The target is hydroxyisourate hydrolase from Metabacillus.

Target sequence: MTITLSIHVLDLNSGVPAEGVKIEFWKIDETNMYLVTKFITNQDGRITPQLIEQAGEYQLLFYIGDYFKSKTIHLSKPMFLNKVPIQFGIEISNRNYHIPLLISPWGYQTYRGS

Starting antibody Fv, with heavy (H:) and light (L:) chains each numbered sequentially: VH: QVQLQQSGSEMARPGASVKLPCKASGDTFSYENIHWVKQRHGHGPEWIGNILVLSEWINYAEKFKNKVTLTVDRSSRTVYMHLSRLTSEDSAVYYCTRLNNKTLMYYWGQGTSLTVSS VL: DILMTQTPLSLPVSLGDQASISCRSSQNVYQRFGYSLFEWYLQRPGQSPKLLIYKASTRASGVPDRFSGSGSGTDFTLKISRVEAEDLGIYYCFQGDDDRLTFGGGTKLEIK

Co-folded model of the target and the binder:
């Protein structure tokens, strides 16, 4: 039984997929967090889909501050948004999870996609 | 707490291969991120690579990509560093190390002294 | 790749002197849970490196309070308030990340 996680990051400030966003993927086990792996988004704002074998709680940590610093926009100091955490649950009964993330320097939105 | 157990000394001839163990004690082995460090006598330490046991995510320093292979044996709770095509430049102390996520302090094995001589 | 530059490379002292060692990184040191993964080590002749400071400013167990670490981002400093003979050796700064560890080039603390 293999569960697939996919991610898509869209840069709403520039209207394109967000390439080069660093992401940390963590497993949450009670009060502990364990790193599973890291990603960098490709030119389409996506990762190679991650195969997951365990249900439970997870976190993605998106380094959107570093991403926006690489752009030609002016940013506050400190940045209003720097690292964006998304904690979510994976059920054993579901085989596919898609996490879209819409980002700007001043806000973000996520939801369970399809 | 997790301790990292390494062999004390290893000897090898030029051109051979060697397999250095790093055994993690404790019940968190599946979550460990084990790094390897080389220190030649009279030189500073240098990072070799890491293996994250859970996903088997492996990274190597560019210098070591064609010299080193990292593997894991989950049943023995041991990470292995394989060194190939040994030369005298491979004579060094090799450490494994891990981060404790609660204290945020790196814990080190005692080191394995490798001697490559004809 | 992140580069760690220590200054000075050699620091001659008299016993009882204050000493200060600088470490500068080419990019911000990685943080885990809000703390810099940055450490200072002392290597005495013929010995393995010994941890002095972790999380940039926290002394390891058994390390005398004459050692203090400070800094954040790219600039870090180790200070020794009164150098003793047991403090002589080579000091290394260190930063950790999940897929890379980086050491400074070392600072030799030695008698004038």
């Amino acid at each position: 039984m293999t569960i697939t996680l996919s991610i898509h990051v869209l840069d709403l400030n520039s209207g394109v997929p967000a390439e080069g966003v660093k992401i940390e993927f963590w497993k949450i086990d009670e009060t502990n967090m364990y790193l599973v792996t890291k990603f960098i988004t490709n030119q389409d704002g996506r990762i190679t889909p991650q195969l997951i074998e365990q249900a439970g709680e997870y976190q993605l940590l998106f380094y959107i501050g570093d991403y926006f610093k690489s752009k030609t926009i002016h940013l506050s100091k400190p940045m209003f948004l720097n690292k964006v955490p998304i904690q979510f649950g994976i059920e054993i009964s579901n085989r596919n999870y898609h996490i879209p993330l819409l980002i700007s320097p001043w806000g973000y939105q996520t939801y369970r996609g399809s | 707490q997790v301790q990292l157990q390494q062999s004390g000394s290893e000897m090898a001839r030029p051109g051979a291969s060697v397999k250095l163990p790093c055994k993690a004690s404790g019940d968190t082995f599946s979550y460990e991120n084990i790094h390897w460090v080389k220190q030649r006598h009279g030189h500073g330490p240098e990072w070799i690579g890491n293996i994250l046991v859970l996903s088997e995510w492996i990274n190597y320093a560019e210098k070591f990509k064609n010299k080193v292979t990292l593997t894991v044996d989950r049943s023995s709770r041991t990470v292995y560093m394989h060194l190939s095509r040994l030369t005298s430049e491979d004579s060094a102390v090799y450490y494994c190390t891990r981060l404790n996520n609660k204290t945020l302090m790196y814990y080190w094995g005692q080191g394995t002294s490798l001697t490559v001589s004809s | 790749d992140i580069l760690m530059t220590q200054t000075p490379l050699s620091l001659p002292v008299s016993l009882g002197d204050q000493a200060s060692i600088s470490c500068r990184s080419s990019q911000n040191v990685y943080q885990r849970f809000g703390y810099s993964l940055f450490e200072w080590y002392l290597q005495r002749p013929g010995q393995s490196p010994k941890l002095l400071i972790y999380k940039a400013s926290t002394r390891a167990s058994g390390v005398p309070d004459r050692f203090s670490g400070s800094g954040s981002g790219t600039d870090f400093t180790l200070k020794i308030s009164r150098v003793e003979a047991e403090d002589l050796g080579i000091y290394y700064c260190f930063q950790g990340d999940d897929d890379r560890l980086t050491f400074g080039g070392g600072t030799k603390l030695e008698i004038k």

All structures and binding changes here are computed predictions for each variant, not measurements.

## Variant 1

In H:L54V + H:N101H, the outgoing leucine (CDR-H2) rests on target Val36, and the asparagine (CDR-H3) hydrogen-bonds to the backbone of target Met33. Predicted binding goes up sharply, and this becomes the parent sequence. H:Val54 keeps the Val36 contact, H:His101 lies against target Tyr34, and H:Tyr31 gains target Lys27. Ring-to-ring packing at Tyr34 may help, though neither mutation is tested alone.

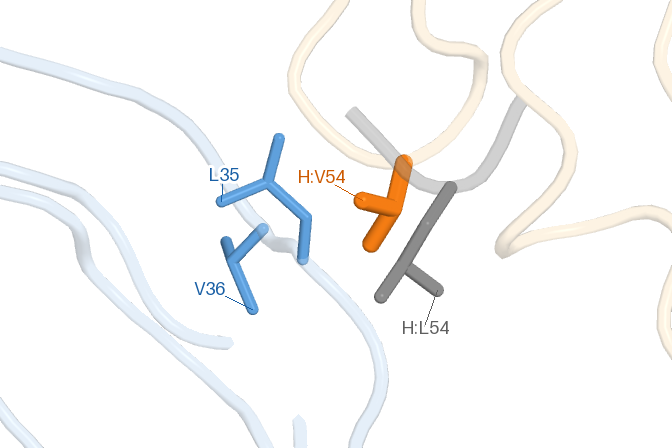
H:L54V near target Leu35 and Val36, with the old side chain gray, the new one orange and target residues blue. Each close-up shows one of several predicted models, with close polar atoms joined by dashes; only those that persist from model to model count as bonds in the text.

## Variant 2

H:L52Y + H:L104Q replaces a CDR-H2 leucine touching target Leu35 and Val36, and a CDR-H3 leucine with no stable partner. The predicted verdict is an improved binder, and both mutations carry forward. H:Tyr52 extends to target Thr37, plausibly covering more of this strand, while H:Gln104 makes no lasting contact. The pose also shifts: H:Ser30 gains a hydrogen bond to target Glu53, while H:Ser55 loses its bond to the target Val36 backbone and L:Asp97 its salt bridge to target Lys38.

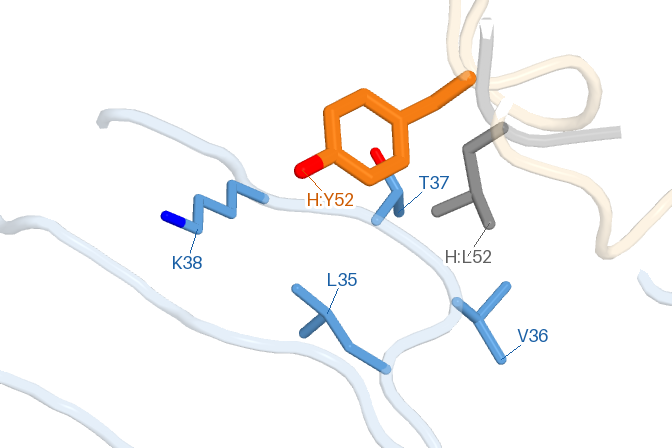
H:L52Y beside target Leu35, Val36, Thr37 and Lys38.

## Variant 3

H:Y52N + L:D98Y removes the ring spanning target Leu35, Val36 and Thr37, and a CDR-L3 aspartate touching Leu35. This sequence is predicted to bind far more loosely and is discarded. No reliable pose emerges, so new contacts are unknown. Asparagine probably covers the strand poorly, and the added tyrosine could crowd Leu35.

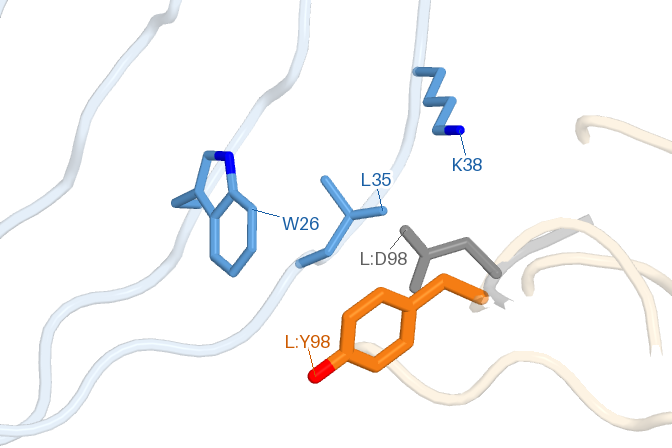
L:D98Y laid onto the parent pose, with target Trp26, Leu35 and Lys38.

## Variant 4

The mutations are H:Y31F + H:H101N + H:Q104L. In CDR-H1, H:Tyr31 contacts target Lys27, Tyr34, Val36, Gln54 and Tyr58, hydrogen-bonding to Tyr58 and the Gln54 backbone. H:His101 touches Tyr34, and H:Gln104 has no stable partner. The computed outcome for binding is a large decline, so the parent sequence stays. H:Phe31 loses the hydrogen bonds and the Tyr58 contact, H:Asn101 still meets Tyr34, and H:Leu104 stays unengaged. Either those losses or removal of the histidine ring could be responsible.

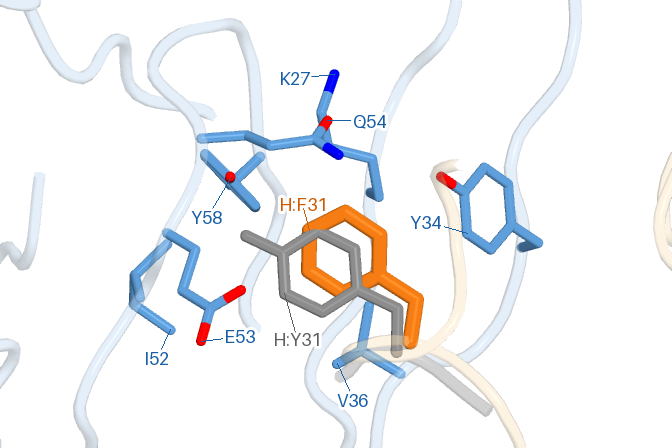
H:Y31F among target Lys27, Tyr34, Val36, Ile52, Glu53, Gln54 and Tyr58.

## Variant 5

H:S55N + L:R32M alters a CDR-H2 serine hydrogen-bonded to target Thr37 and a CDR-L1 arginine lying on target Trp26. By the model's reckoning, this is a much weaker binder, and it is dropped. Both replacements keep those contacts, although elsewhere bonds rearrange and H:Ser30 releases target Glu53. The contacts do not readily explain the decline; a lost cation–π interaction with Trp26 is one possibility.

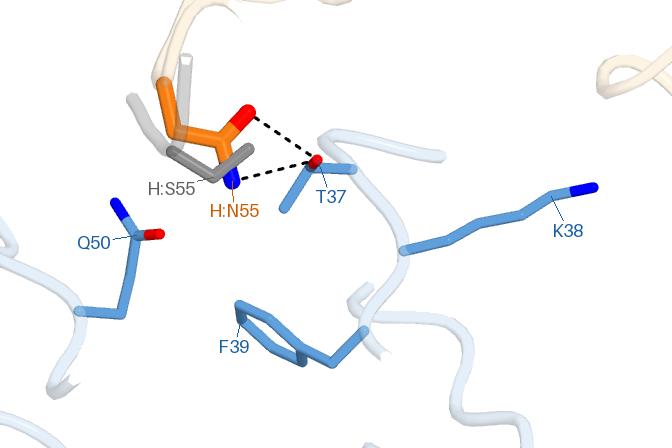
H:S55N near target Thr37, Lys38, Phe39 and Gln50.

## Variant 6

H:Y52Q + H:W57E replaces the CDR-H2 rings covering target Leu35 to Thr37 and Lys38 to Ile40, respectively. With these mutations, binding is expected to fall steeply, and the parent sequence is kept. The complex cannot be placed with confidence. Flexible polar side chains probably offer too little nonpolar surface for this strand, despite the chance for glutamate to pair with Lys38.

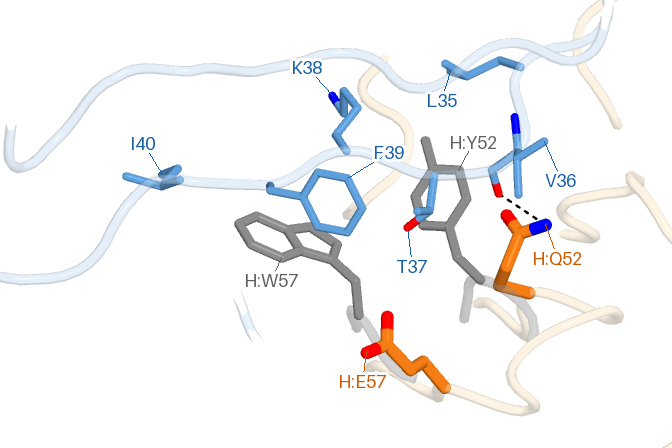
H:Y52Q + H:W57E along target Leu35 to Ile40.

## Variant 7

In H:D27Q + H:Y52L + H:H101W, the outgoing aspartate grazes target Gln54, the tyrosine spans target Leu35 to Thr37, and the histidine meets target Tyr34. Predicted binding goes down sharply, and nothing carries forward. The pose is too uncertain to assign contacts. Leucine at H:52 is compatible with a defined pose in the starting design, so an oversized H:Trp101 or the mutation at H:27 may share the responsibility.

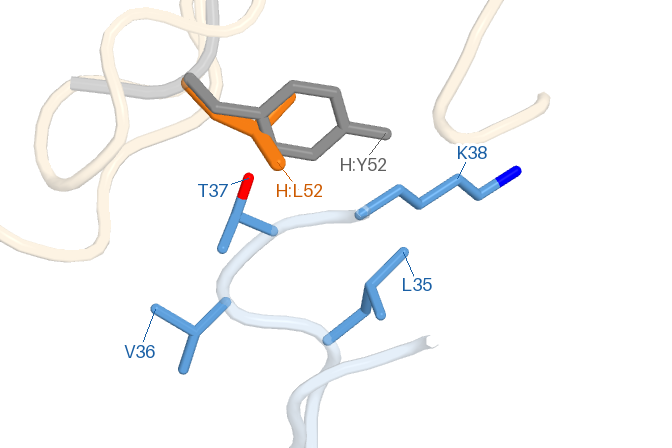
H:Y52L laid onto the parent pose, with target Leu35, Val36, Thr37 and Lys38.

## Variant 8

H:Y31F + H:V54L + L:F33N changes the tyrosine bonded to target Gln54 and Tyr58, the valine on target Val36 and Thr37, and a CDR-L1 phenylalanine on target Met33. The predicted verdict is a greatly improved binder, which becomes the parent sequence.

H:Phe31 gives up the hydrogen bonds but keeps the tyrosine's packing partners and adds target Ile52. H:Leu54 extends to target Phe25 and Gln50, and L:Asn33 touches target Asn32 and bonds to the Met33 backbone. H:Thr28 and H:Ser55 gain hydrogen bonds to Gln54 and the target Lys38 backbone, respectively. Broader nonpolar packing with new polar anchors probably explains the gain. Context seems to matter, since H:Y31F also occurs in variant 4 and H:V54L reverses part of variant 1.

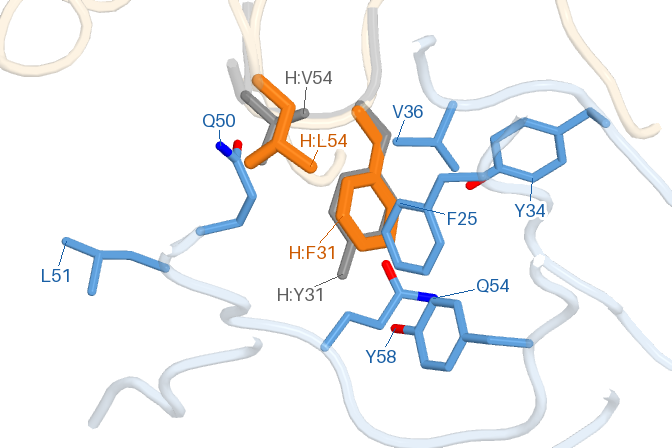
H:Y31F + H:V54L with target Phe25, Tyr34, Val36, Gln50, Leu51, Gln54 and Tyr58.

## Variant 9

H:F31M + L:Y30V replaces the ring set among target Lys27, Tyr34, Val36, Ile52, Gln54 and Tyr58, and a CDR-L1 tyrosine brushing target Trp26. This sequence is predicted to bind with roughly unchanged tightness, and the parent sequence stays. H:Met31 loses Ile52 and Gln54 but retains the rest, suggesting that a long nonpolar side chain can stand in for the ring. L:Val30 has no stable partner and H:Thr28 releases Gln54, so those earlier contacts appear dispensable.

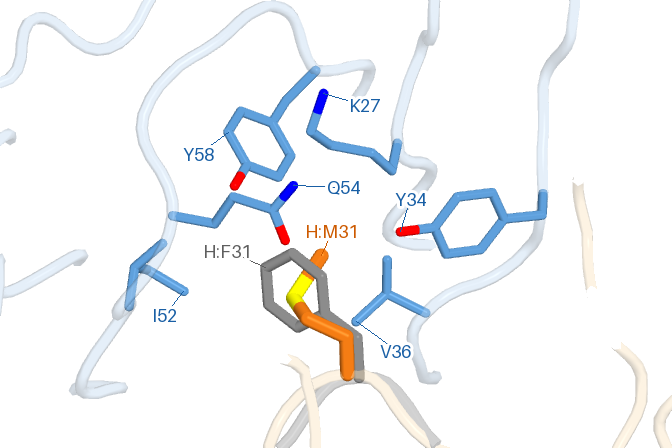
H:F31M among target Lys27, Tyr34, Val36, Ile52, Gln54 and Tyr58.

## Variant 10

The mutations are H:T28H + H:F31Y + H:L54N. The threonine bonds to target Gln54, the phenylalanine reaches from target Lys27 to Ile52, and the leucine touches target Phe25, Val36, Thr37 and Gln50. The computed outcome for binding is a decline, and the variant is set aside. H:His28 touches Gln54 without bonding. H:Tyr31 bonds to target Tyr58 and the Glu53 and Gln54 backbone but leaves Lys27 and Ile52, while H:Asn54 loses Phe25 and Gln50. The new hydrogen bonds apparently fail to repay the lost packing.

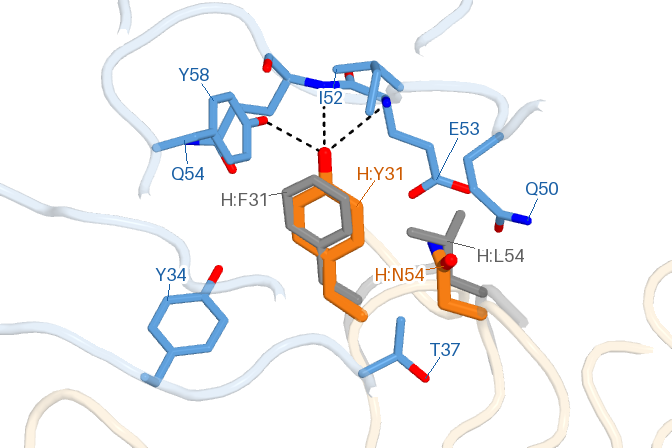
H:F31Y + H:L54N with target Tyr34, Thr37, Gln50, Ile52, Glu53, Gln54 and Tyr58.

## Variant 11

H:S30G + H:Y52I alters a serine in marginal contact with target Glu53 and the tyrosine across target Leu35 to Thr37. By the model's reckoning, this is a far weaker binder, and it is not retained. H:Gly30 has no stable contact, and H:Ile52 touches only Thr37. Uncovering Leu35 and Val36 is the likely cost, although glycine may also loosen CDR-H1.

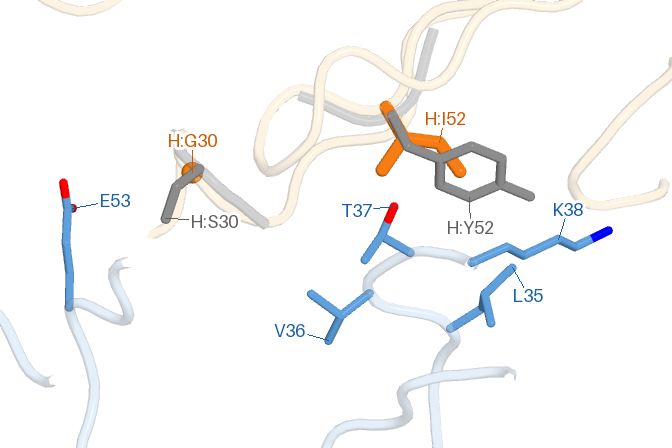
H:S30G + H:Y52I with target Leu35, Val36, Thr37, Lys38 and Glu53.

## Variant 12

H:F31Y + H:S55H changes the phenylalanine whose partners include target Lys27 and Ile52, and the serine bonded to target Thr37 and the Lys38 backbone. With this pair, binding is expected to go down, leaving the parent sequence in place. H:Tyr31 again exchanges Lys27 and Ile52 for polar contacts with target Glu53 and Tyr58. H:His55 bonds to target Gln50 but forfeits the serine's bonds, perhaps being too bulky to approach the strand as closely.

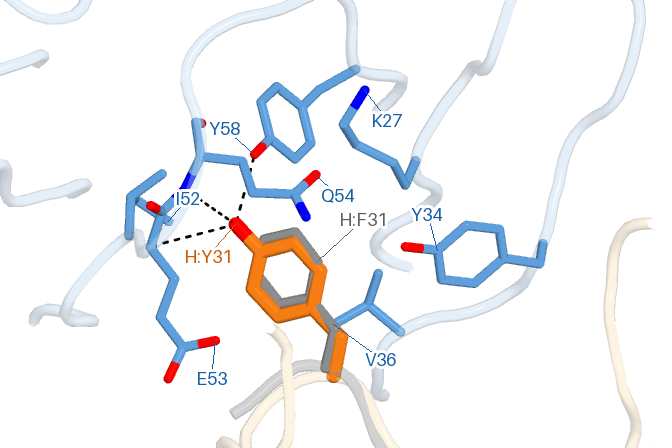
H:F31Y among target Lys27, Tyr34, Val36, Ile52, Glu53, Gln54 and Tyr58.

## Variant 13

In H:F31T + L:N33D, the outgoing ring lies among target Tyr34, Val36, Tyr58 and their neighbors, and the asparagine bonds to the target Met33 backbone. Predicted binding goes down, and the variant is discarded. H:Thr31 reaches only Val36, and L:Asp33 merely skims target Thr31 and Asn32. Threonine is probably too short, and aspartate lacks the side-chain donor that asparagine can offer a backbone carbonyl.

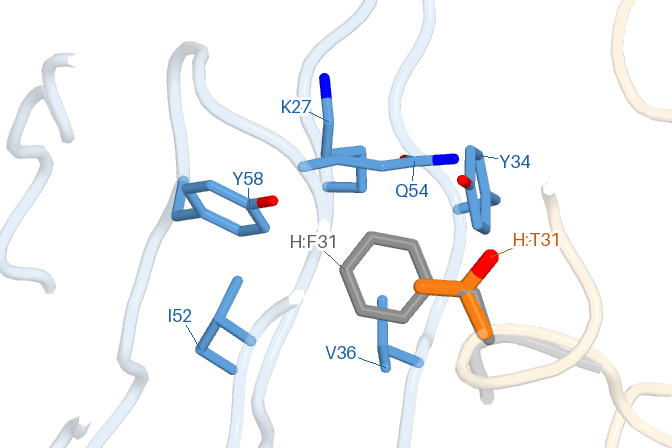
H:F31T among target Lys27, Tyr34, Val36, Ile52, Gln54 and Tyr58.

## Variant 14

H:Y52W + H:W57Q replaces the tyrosine over target Leu35 to Thr37 and the tryptophan over target Lys38 to Ile40. The predicted verdict is an impaired binder, so the parent sequence stands. H:Trp52 keeps the tyrosine's partners. H:Gln57 takes up a bond to the Lys38 backbone as H:Ser55 loses its own, and L:Asp98 gains a salt bridge to Lys38. These gains seem insufficient to offset uncovering Phe39 and Ile40.

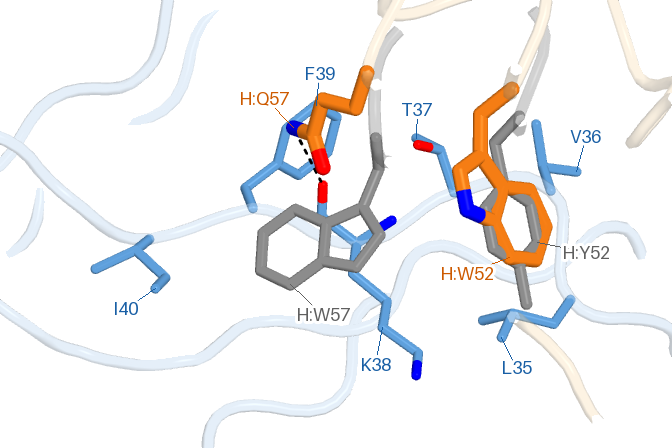
H:Y52W + H:W57Q along target Leu35 to Ile40.

## Variant 15

H:S30A + L:D99I alters the serine grazing target Glu53 and a CDR-L3 aspartate salt-bridged to target Lys38. This sequence is predicted to bind more loosely and is not kept. Neither replacement holds a stable contact, and H:Ser55 loses its bond to the Lys38 backbone. Loss of the charge pair is the likelier cause, though the serine mutation may contribute.

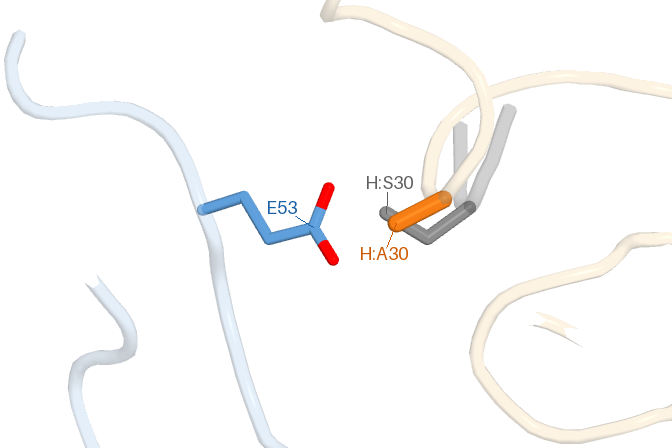
H:S30A near target Glu53.

## Final design

Variant 8 is the best overall, with a confidently modelled interface and far stronger predicted binding than the start. It carries H:Y31F + H:L52Y + H:N101H + H:L104Q + L:F33N, with H:Leu54 restored.

Final sequence: VH: QVQLQQSGSEMARPGASVKLPCKASGDTFSFENIHWVKQRHGHGPEWIGNIYVLSEWINYAEKFKNKVTLTVDRSSRTVYMHLSRLTSEDSAVYYCTRLNHKTQMYYWGQGTSLTVSS VL: DILMTQTPLSLPVSLGDQASISCRSSQNVYQRNGYSLFEWYLQRPGQSPKLLIYKASTRASGVPDRFSGSGSGTDFTLKISRVEAEDLGIYYCFQGDDDRLTFGGGTKLEIK

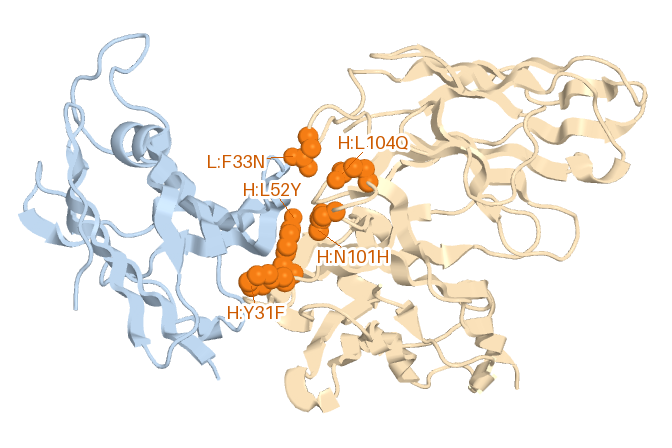
The final complex, with the target pale blue, the binder pale orange and side chains that differ from the start as orange spheres.

Because mutations always come in combination, individual preferences are inferences. The predictions favor broad coverage of the target strand from Tyr34 to Ile40: tyrosine at H:52 over Leu35 to Thr37, tryptophan at H:57 over Lys38 to Ile40, and histidine at H:101 against Tyr34. H:31 suits a large nonpolar side chain, phenylalanine or methionine, among target Lys27, Tyr34, Val36 and Tyr58. H:54 accepts valine or leucine, with leucine reaching target Phe25 in the final design.

Polar contacts complete the modelled interface. A small H:Ser55 bonds to target Thr37 and the Lys38 backbone, L:Asn33 bonds to the target Met33 backbone, and L:Asp99 pairs with Lys38. L:Arg32 lies on target Trp26, and framework H:Arg74 engages target Glu53 and the Leu51 backbone.

The predictions disfavor smaller residues at H:52, glutamine or glutamate at H:57, bulkier residues at H:55, threonine at H:31, and removal of the charge at L:99. In the final background, they also disfavor trading nonpolar packing at H:31 or H:54 for more polar side chains.